Side-chain changes in a minibinder against phycoerythrocyanin alpha

The starting design was a 94-residue helical minibinder with no reliably predicted position on its target, the phycoerythrocyanin alpha chain of Nostoc sp. All structures and outcomes here were computed, with no binding measurements behind them.

Target sequence: MKTPLTEAISAADVRGSYLSNTEMQAVFGRFNRARAGLAAAQAFSNNGKKWAEAAANHVYQKFPYTTQMSGPQYASTPEGKSKCVRDIDHYLRTISYCCVVGGTGPLDEYVVSGLSELNSALGLSPSWYVAALEFVRDNHGLNGDVAGEANIYLNYAINALS

Starting binder: SNVGILVAILDVAIVLKEGDYSKELKDQAISIVSDLIKEEKGVKLSKKKIIKKAKKLIKLAKKDNDDKYDLEEFVVIKFIDNKKYRKKVEKILS

Folding the sequences together gives this model.
Amino acid sequence: MKTPLTEAISAADVRGSYLSNTEMQAVFGRFNRARAGLAAAQAFSNNGKKWAEAAANHVYQKFPYTTQMSGPQYASTPEGKSKCVRDIDHYLRTISYCCVVGGTGPLDEYVVSGLSELNSALGLSPSWYVAALEFVRDNHGLNGDVAGEANIYLNYAINALS
Amino acid sequence: SNVGILVAILDVAIVLKEGDYSKELKDQAISIVSDLIKEEKGVKLSKKKIIKKAKKLIKLAKKDNDDKYDLEEFVVIKFIDNKKYRKKVEKILS
Repeated sequence: MKTPLTEAISAADVRGSYLSNTEMQAVFGRFNRARAGLAAAQAFSNNGKKWAEAAANHVYQKFPYTTQMSGPQYASTPEGKSKCVRDIDHYLRTISYCCVVGGTGPLDEYVVSGLSELNSALGLSPSWYVAALEFVRDNHGLNGDVAGEANIYLNYAINALS
Repeated sequence: SNVGILVAILDVAIVLKEGDYSKELKDQAISIVSDLIKEEKGVKLSKKKIIKKAKKLIKLAKKDNDDKYDLEEFVVIKFIDNKKYRKKVEKILS
């Protein structure tokens, strides 16, 4: 799993070297953000389903064919809508895990397997997830350092899918 | 504060478990975590105590993991989602 510490250790190992004092201080500085990271993760845990439902509705408005086309990959049925919400919620939970560990590792692992599941569940390109995650970023209502931590990983996921 | 220590010790557990890192790199990872604990709690934990806490986290994860996630991801998931599991983790870290 990729975290600030494991990433720094892996990079030094590849170089055949040890961490510099600067690198050690950078890793140490990341741990000081952990309070805001936990608060962000708790916000995702508390609101994840509600945010996923609102984000799914935003996707339906932005891409009306998602509820108009028939097939198991679309959201024209209650079952299709439930799958859409579940898949968005899984991204939000993965982002909450990034907030706890202070790194992108959970998203990096999930994006490799989760893109296959997303395409299967929605039958569509990553642009649906981009719209959903942008909606959550812009509407979560978090403030200060807590919003800062949440938006780091929301924006990372958005960029990885774009 | 306890969250910072959790993340730090979990990262040590990852470094100790994942990869064939040199002793010096492992010692640097432990040193960073020792310094964090000293700043947060005013107590410097020995290398042995930090390794013991890291091993306890791995052992806790192995009891309940169904092989769907790696052990470190499993601890993170359960820490967020499960109050009983969170309390077990906090006890290991105390």

Each step modified the baseline, the best design up to that point. Substitutions always refer to the binder.

Step 1 put G4M and A8M into helix 1, where neither original residue had assignable contacts. The pair was computed to be about neutral and was not kept. The longer hydrophobic side chains left the placement uncertain.

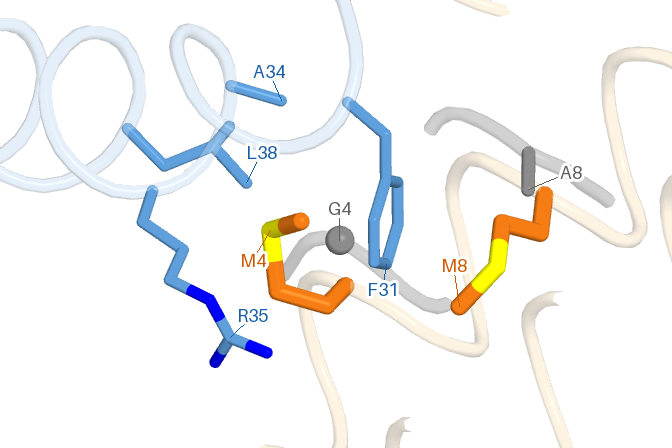
G4M and A8M near target F31, A34, R35 and L38, with old side chains gray, new ones orange and target residues blue. Dashes in these pictures mark polar contacts in a single prediction; the discussion ignores those that don't recur across predictions.

Step 2 tried E24L in helix 2, where the glutamate had no defined partner. It was expected to reduce affinity. The binder still lacked a settled position, so contacts could not explain why.

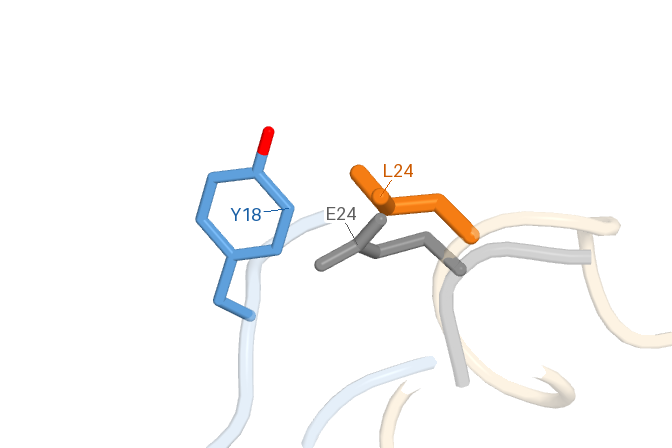
E24L beside target Y18.

Step 3 combined A8P in helix 1 with V76L in helix 4, again without reliable prior contacts. This was computed to be favorable and became the baseline. P8 lay against target F31, and L76 against target L38 and V100, suggesting that the longer leucine reached a hydrophobic patch.

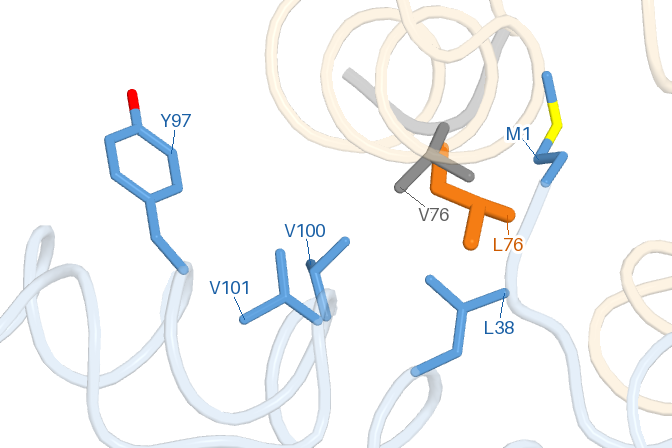
V76L near target L38, Y97, V100 and V101.

Step 4 made the reversion L76V, shortening the residue that met target L38 and V100. The computed effect was unfavorable. The binder lost its defined placement, which supported a contribution from leucine itself, and L76 stayed.

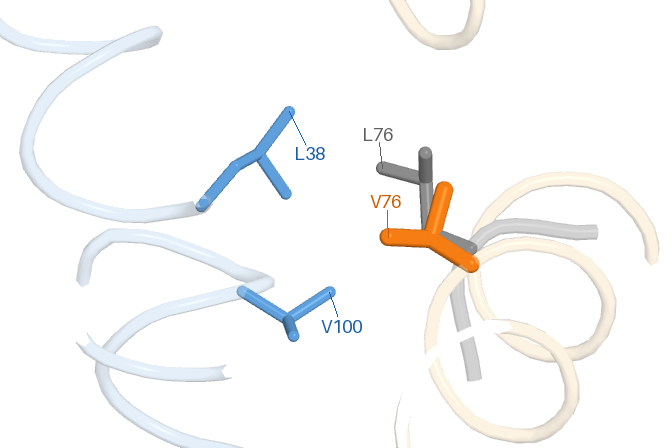
L76V beside target L38 and V100.

Step 5 introduced S1L, G4E and A29M. Binder S1 had no consistent partner, G4 grazed target R35, and A29 in helix 2 rested on target L5 and I9. The set was expected to reduce affinity greatly. No dependable arrangement remained; methionine may have crowded a snug site, but its effect was not isolated.

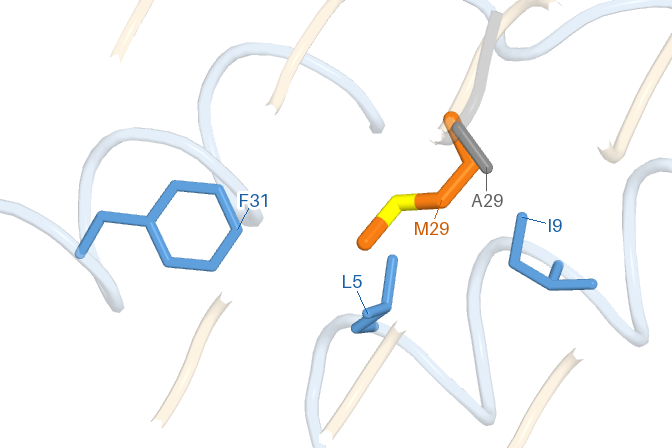
A29M near target L5, I9 and F31.

Step 6 paired N2D with E40N. Binder N2 made no lasting contact, while E40 in helix 2 formed a salt bridge with target R35. The result was computed to be strongly unfavorable. The placement became uncertain, possibly because neutral asparagine could not preserve the charge pair.

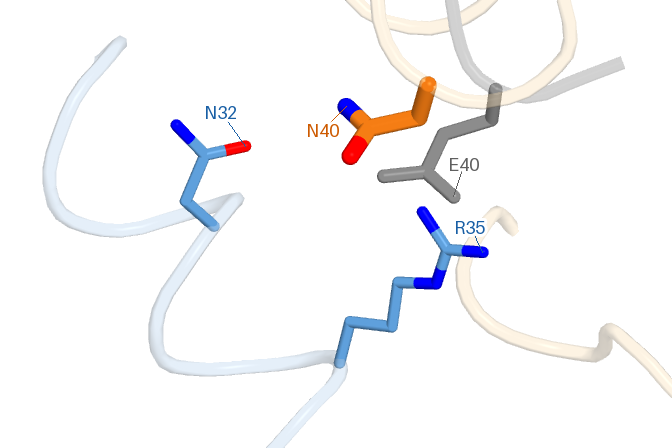
E40N near target N32 and R35.

Step 7 coupled D11F with E40N. Binder D11 in helix 1 touched target T3, L5 and F31, hydrogen bonding to T3 and the L5 backbone, while E40 paired with target R35. A large reduction in affinity was expected, and again no clear placement emerged. Suspicion fell on E40N, shared with the previous step, though neither step tested it alone.

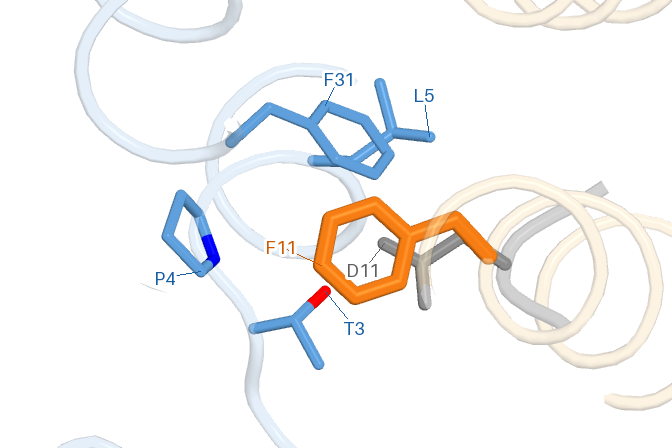
D11F near target T3, P4, L5 and F31.

Step 8 made I80Y in helix 4, where isoleucine contacted target L38, A41 and Q42 and its backbone bonded to S45. This was computed to be unfavorable. Tyrosine reached target V100 and hydrogen bonded to S45 and the A41 backbone, but binder D11 and V15 lost contacts. Accommodating the ring may have displaced helix 1.

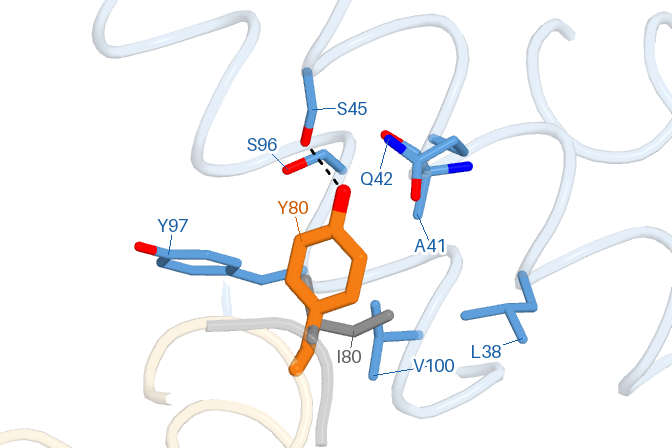
I80Y among target L38, A41, Q42, S45 and V100.

Step 9 tested D11A, removing the aspartate that bonded to target T3 and the L5 backbone. The substitution was expected to reduce affinity. Alanine still touched both residues but lost the hydrogen bonds and target F31, probably offering too little surface in return.

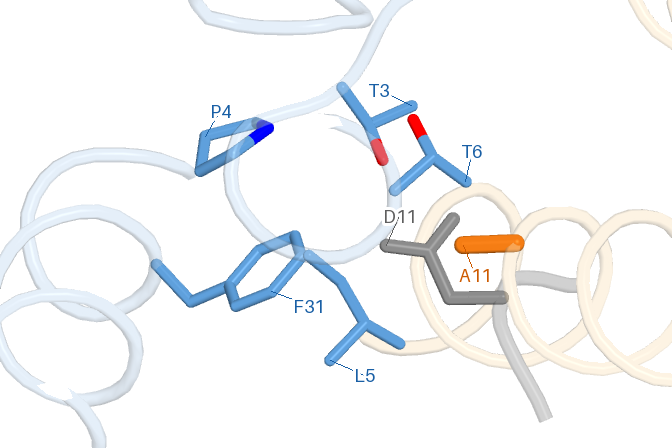
D11A near target T3, L5 and F31.

Step 10 tried L25I in helix 2, where leucine lay against target A12, D13 and Y18. The swap was computed to be unfavorable. Isoleucine traded target Y18 for I9, and binder D11 lost its hydrogen bonds, so branching nearer the backbone may have shifted the fit.

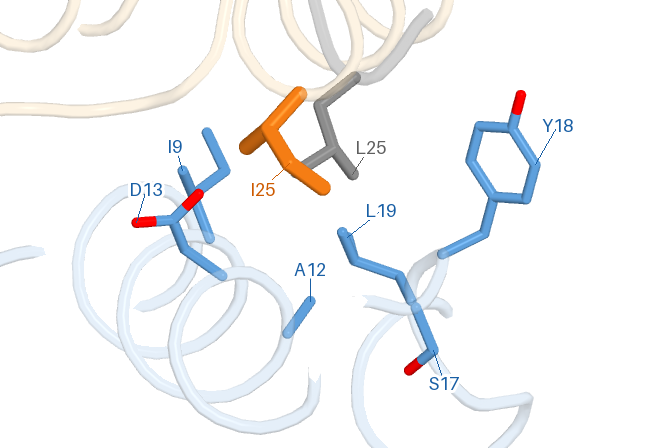
L25I among target I9, A12, D13 and Y18.

Step 11 made L36Y in helix 2, at a leucine touching target F28 and F31. It was expected to enhance affinity greatly and was carried forward. Tyrosine kept both aromatic partners and added a hydrogen bond to target N32. A ring with a polar tip seemed well suited to this hydrophobic patch and its polar rim.

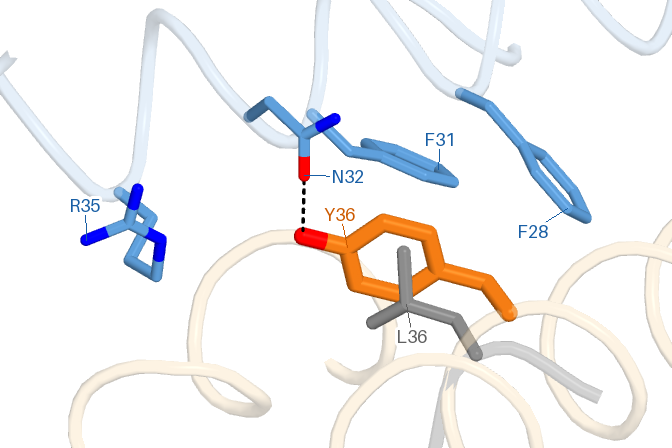
L36Y beside target F28, F31 and N32.

Step 12 tested L25Y at the leucine facing target A12, D13 and Y18. Predicted affinity was essentially unchanged, so leucine stayed. Tyrosine met target I9 and hydrogen bonded to D13 but left A12 and Y18, apparently an even trade.

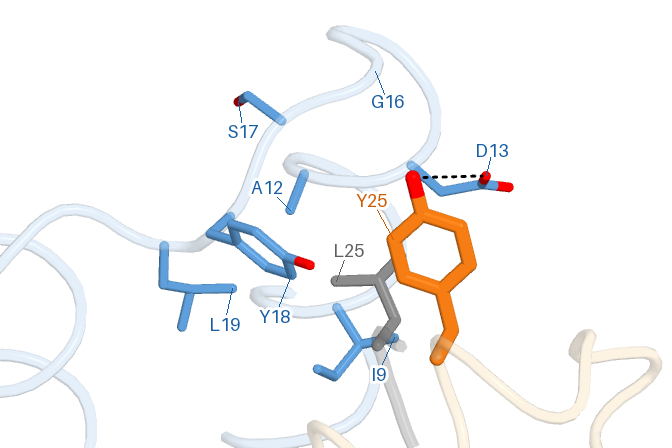
L25Y near target I9, A12, D13 and Y18.

Step 13 combined D70S, at a loop residue touching target M1, with E73D, at a helix 4 residue touching target V101. The computed effect was roughly neutral, and the baseline stood. S70 had no steady partner while D73 retained V101, hinting that the lost M1 packing was minor or offset elsewhere.

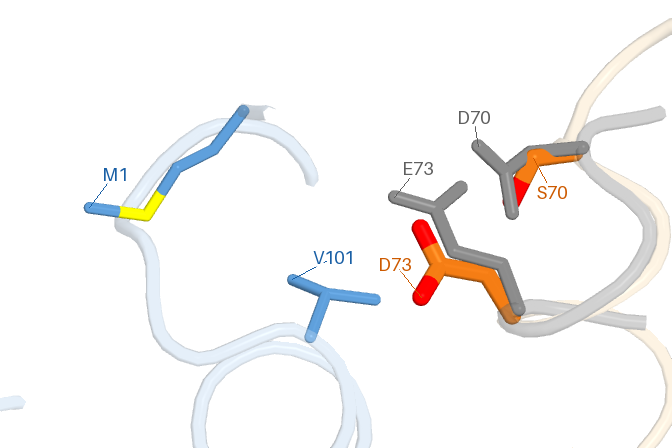
E73D and D70S near target M1 and V101.

Step 14 brought together D11F, E24K and I32L. Binder D11 had contacted target T3, L5 and F31, E24 had touched Y18, and I32 in helix 2 had met L5, M24 and F28. The trio was computed to be favorable and became the baseline. F11 spread across target L5, I9, V27 and F31, K24 kept Y18, and L32 kept M24 and F28. Hydrophobic burial plausibly repaid the lost aspartate hydrogen bonds, although the gain could not be assigned to one substitution.

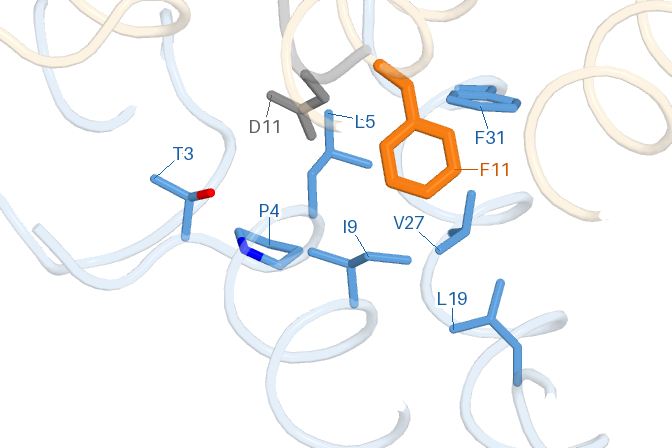
D11F among target L5, I9, L19, V27 and F31.

Step 15 tried L32Y and I77F, where leucine met target M24 and F28 and isoleucine in helix 4 met target Y97. Together they were expected to reduce affinity. Y32 added target V27, F31 and a hydrogen bond to the M24 backbone, and F77 kept Y97. However, binder I80 and D81 lost contacts, so the extra bulk may have pushed that part of helix 4 away.

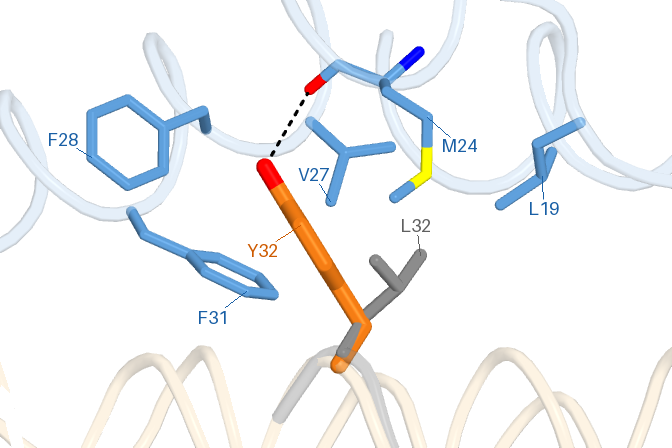
L32Y near target M24, V27, F28 and F31.

Step 16 paired V3Y with I77S; valine in helix 1 had only brushed target L38, and isoleucine had rested on Y97. The outcome was computed to be unfavorable. Y3 contacted target L38 and hydrogen bonded to Q42, while S77 still touched Y97. Reduced hydrophobic surface at 77, or a new approach of binder K41 to the like-charged target R35, could have outweighed the added bond.

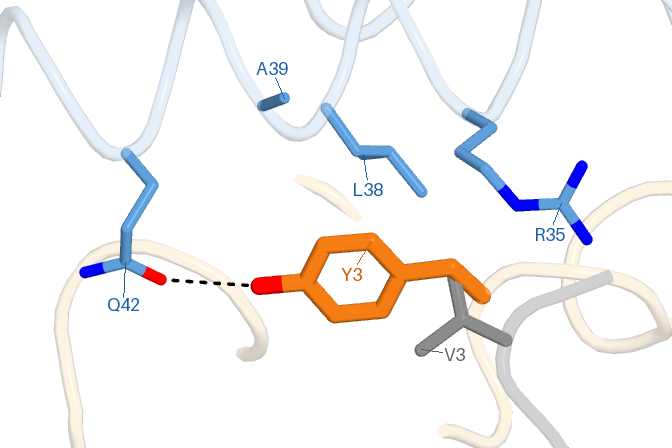
V3Y near target R35, L38 and Q42.

Step 17 introduced F11L, V15K and D81W. Binder F11 had covered target L5, I9, V27 and F31, V15 had touched I9, and D81 had hydrogen bonded to S45. This set was expected to reduce affinity sharply. L11 reached only target T3 and F31, K15 turned to M1 and T6, and W81 lay across S45, R93, S96 and Y97. Uncovering the patch around target I9 was a likely cost, though the individual effects were unresolved.

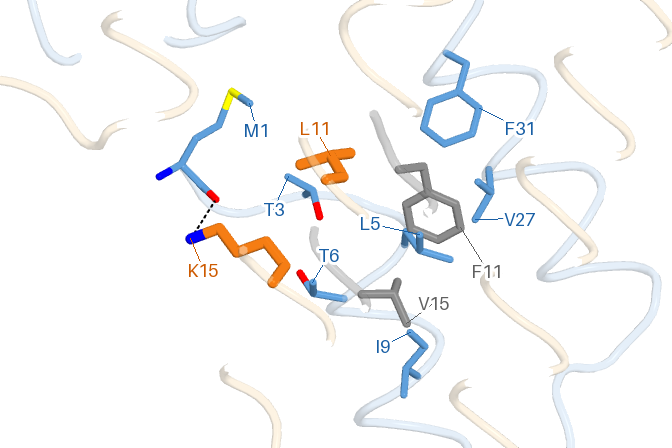
F11L and V15K near target M1, T3, T6, I9 and F31.

Step 18 made the reversion P8A, at the proline touching target F31. It was computed to be favorable and was kept. Alanine held the same contact, and binder V3 gained target A34 and R35, although binder Y36 and D81 lost their hydrogen bonds. Alanine probably suited helix 1 better, since proline interrupts backbone hydrogen bonding.

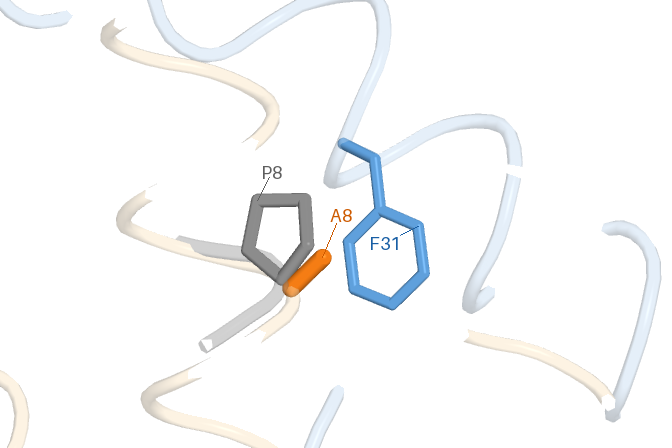
P8A beside target F31.

The best design overall came from step 18 and differed from the start by D11F, E24K, I32L, L36Y and V76L. It had a confidently modelled interface and was expected to bind far better than the starting design.

Final binder: SNVGILVAILFVAIVLKEGDYSKKLKDQAISLVSDYIKEEKGVKLSKKKIIKKAKKLIKLAKKDNDDKYDLEEFVLIKFIDNKKYRKKVEKILS

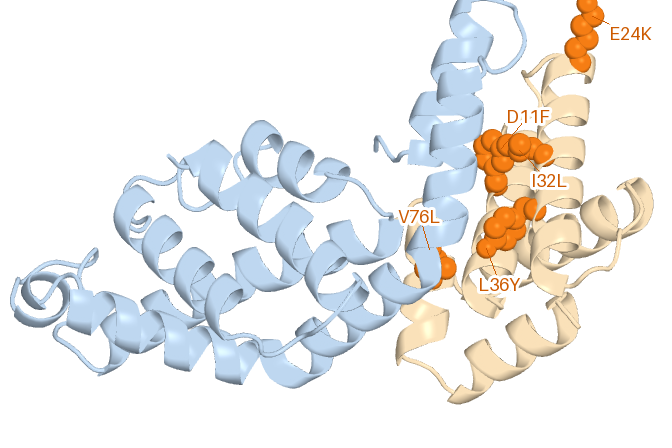
The final complex, with the target pale blue, the binder pale orange and side chains that differ from the start as orange spheres.

Against this target, the predictions favored broad hydrophobic coverage with carefully sized side chains. The best isolated evidence supported binder Y36 against target F28 and F31, L76 against L38 and V100, and the small, helix-friendly A8 against F31. Since Y36 ended without its hydrogen bond, its ring may have mattered more. Binder position 25, near target A12 and Y18, took leucine or tyrosine better than isoleucine, and position 80, near L38 and A41, preferred isoleucine to tyrosine. Grouped substitutions also pointed to phenylalanine at 11 over target L5, I9, V27 and F31, with aliphatic residues at 15, 32 and 77.

The predictions disfavored proline at binder position 8, alanine at 11 and valine at 76, and less certainly extra bulk at 29 or 32 and loss of the negative charge at 40. Added hydrogen bonds or larger rings often brought no predicted benefit when packing elsewhere gave way.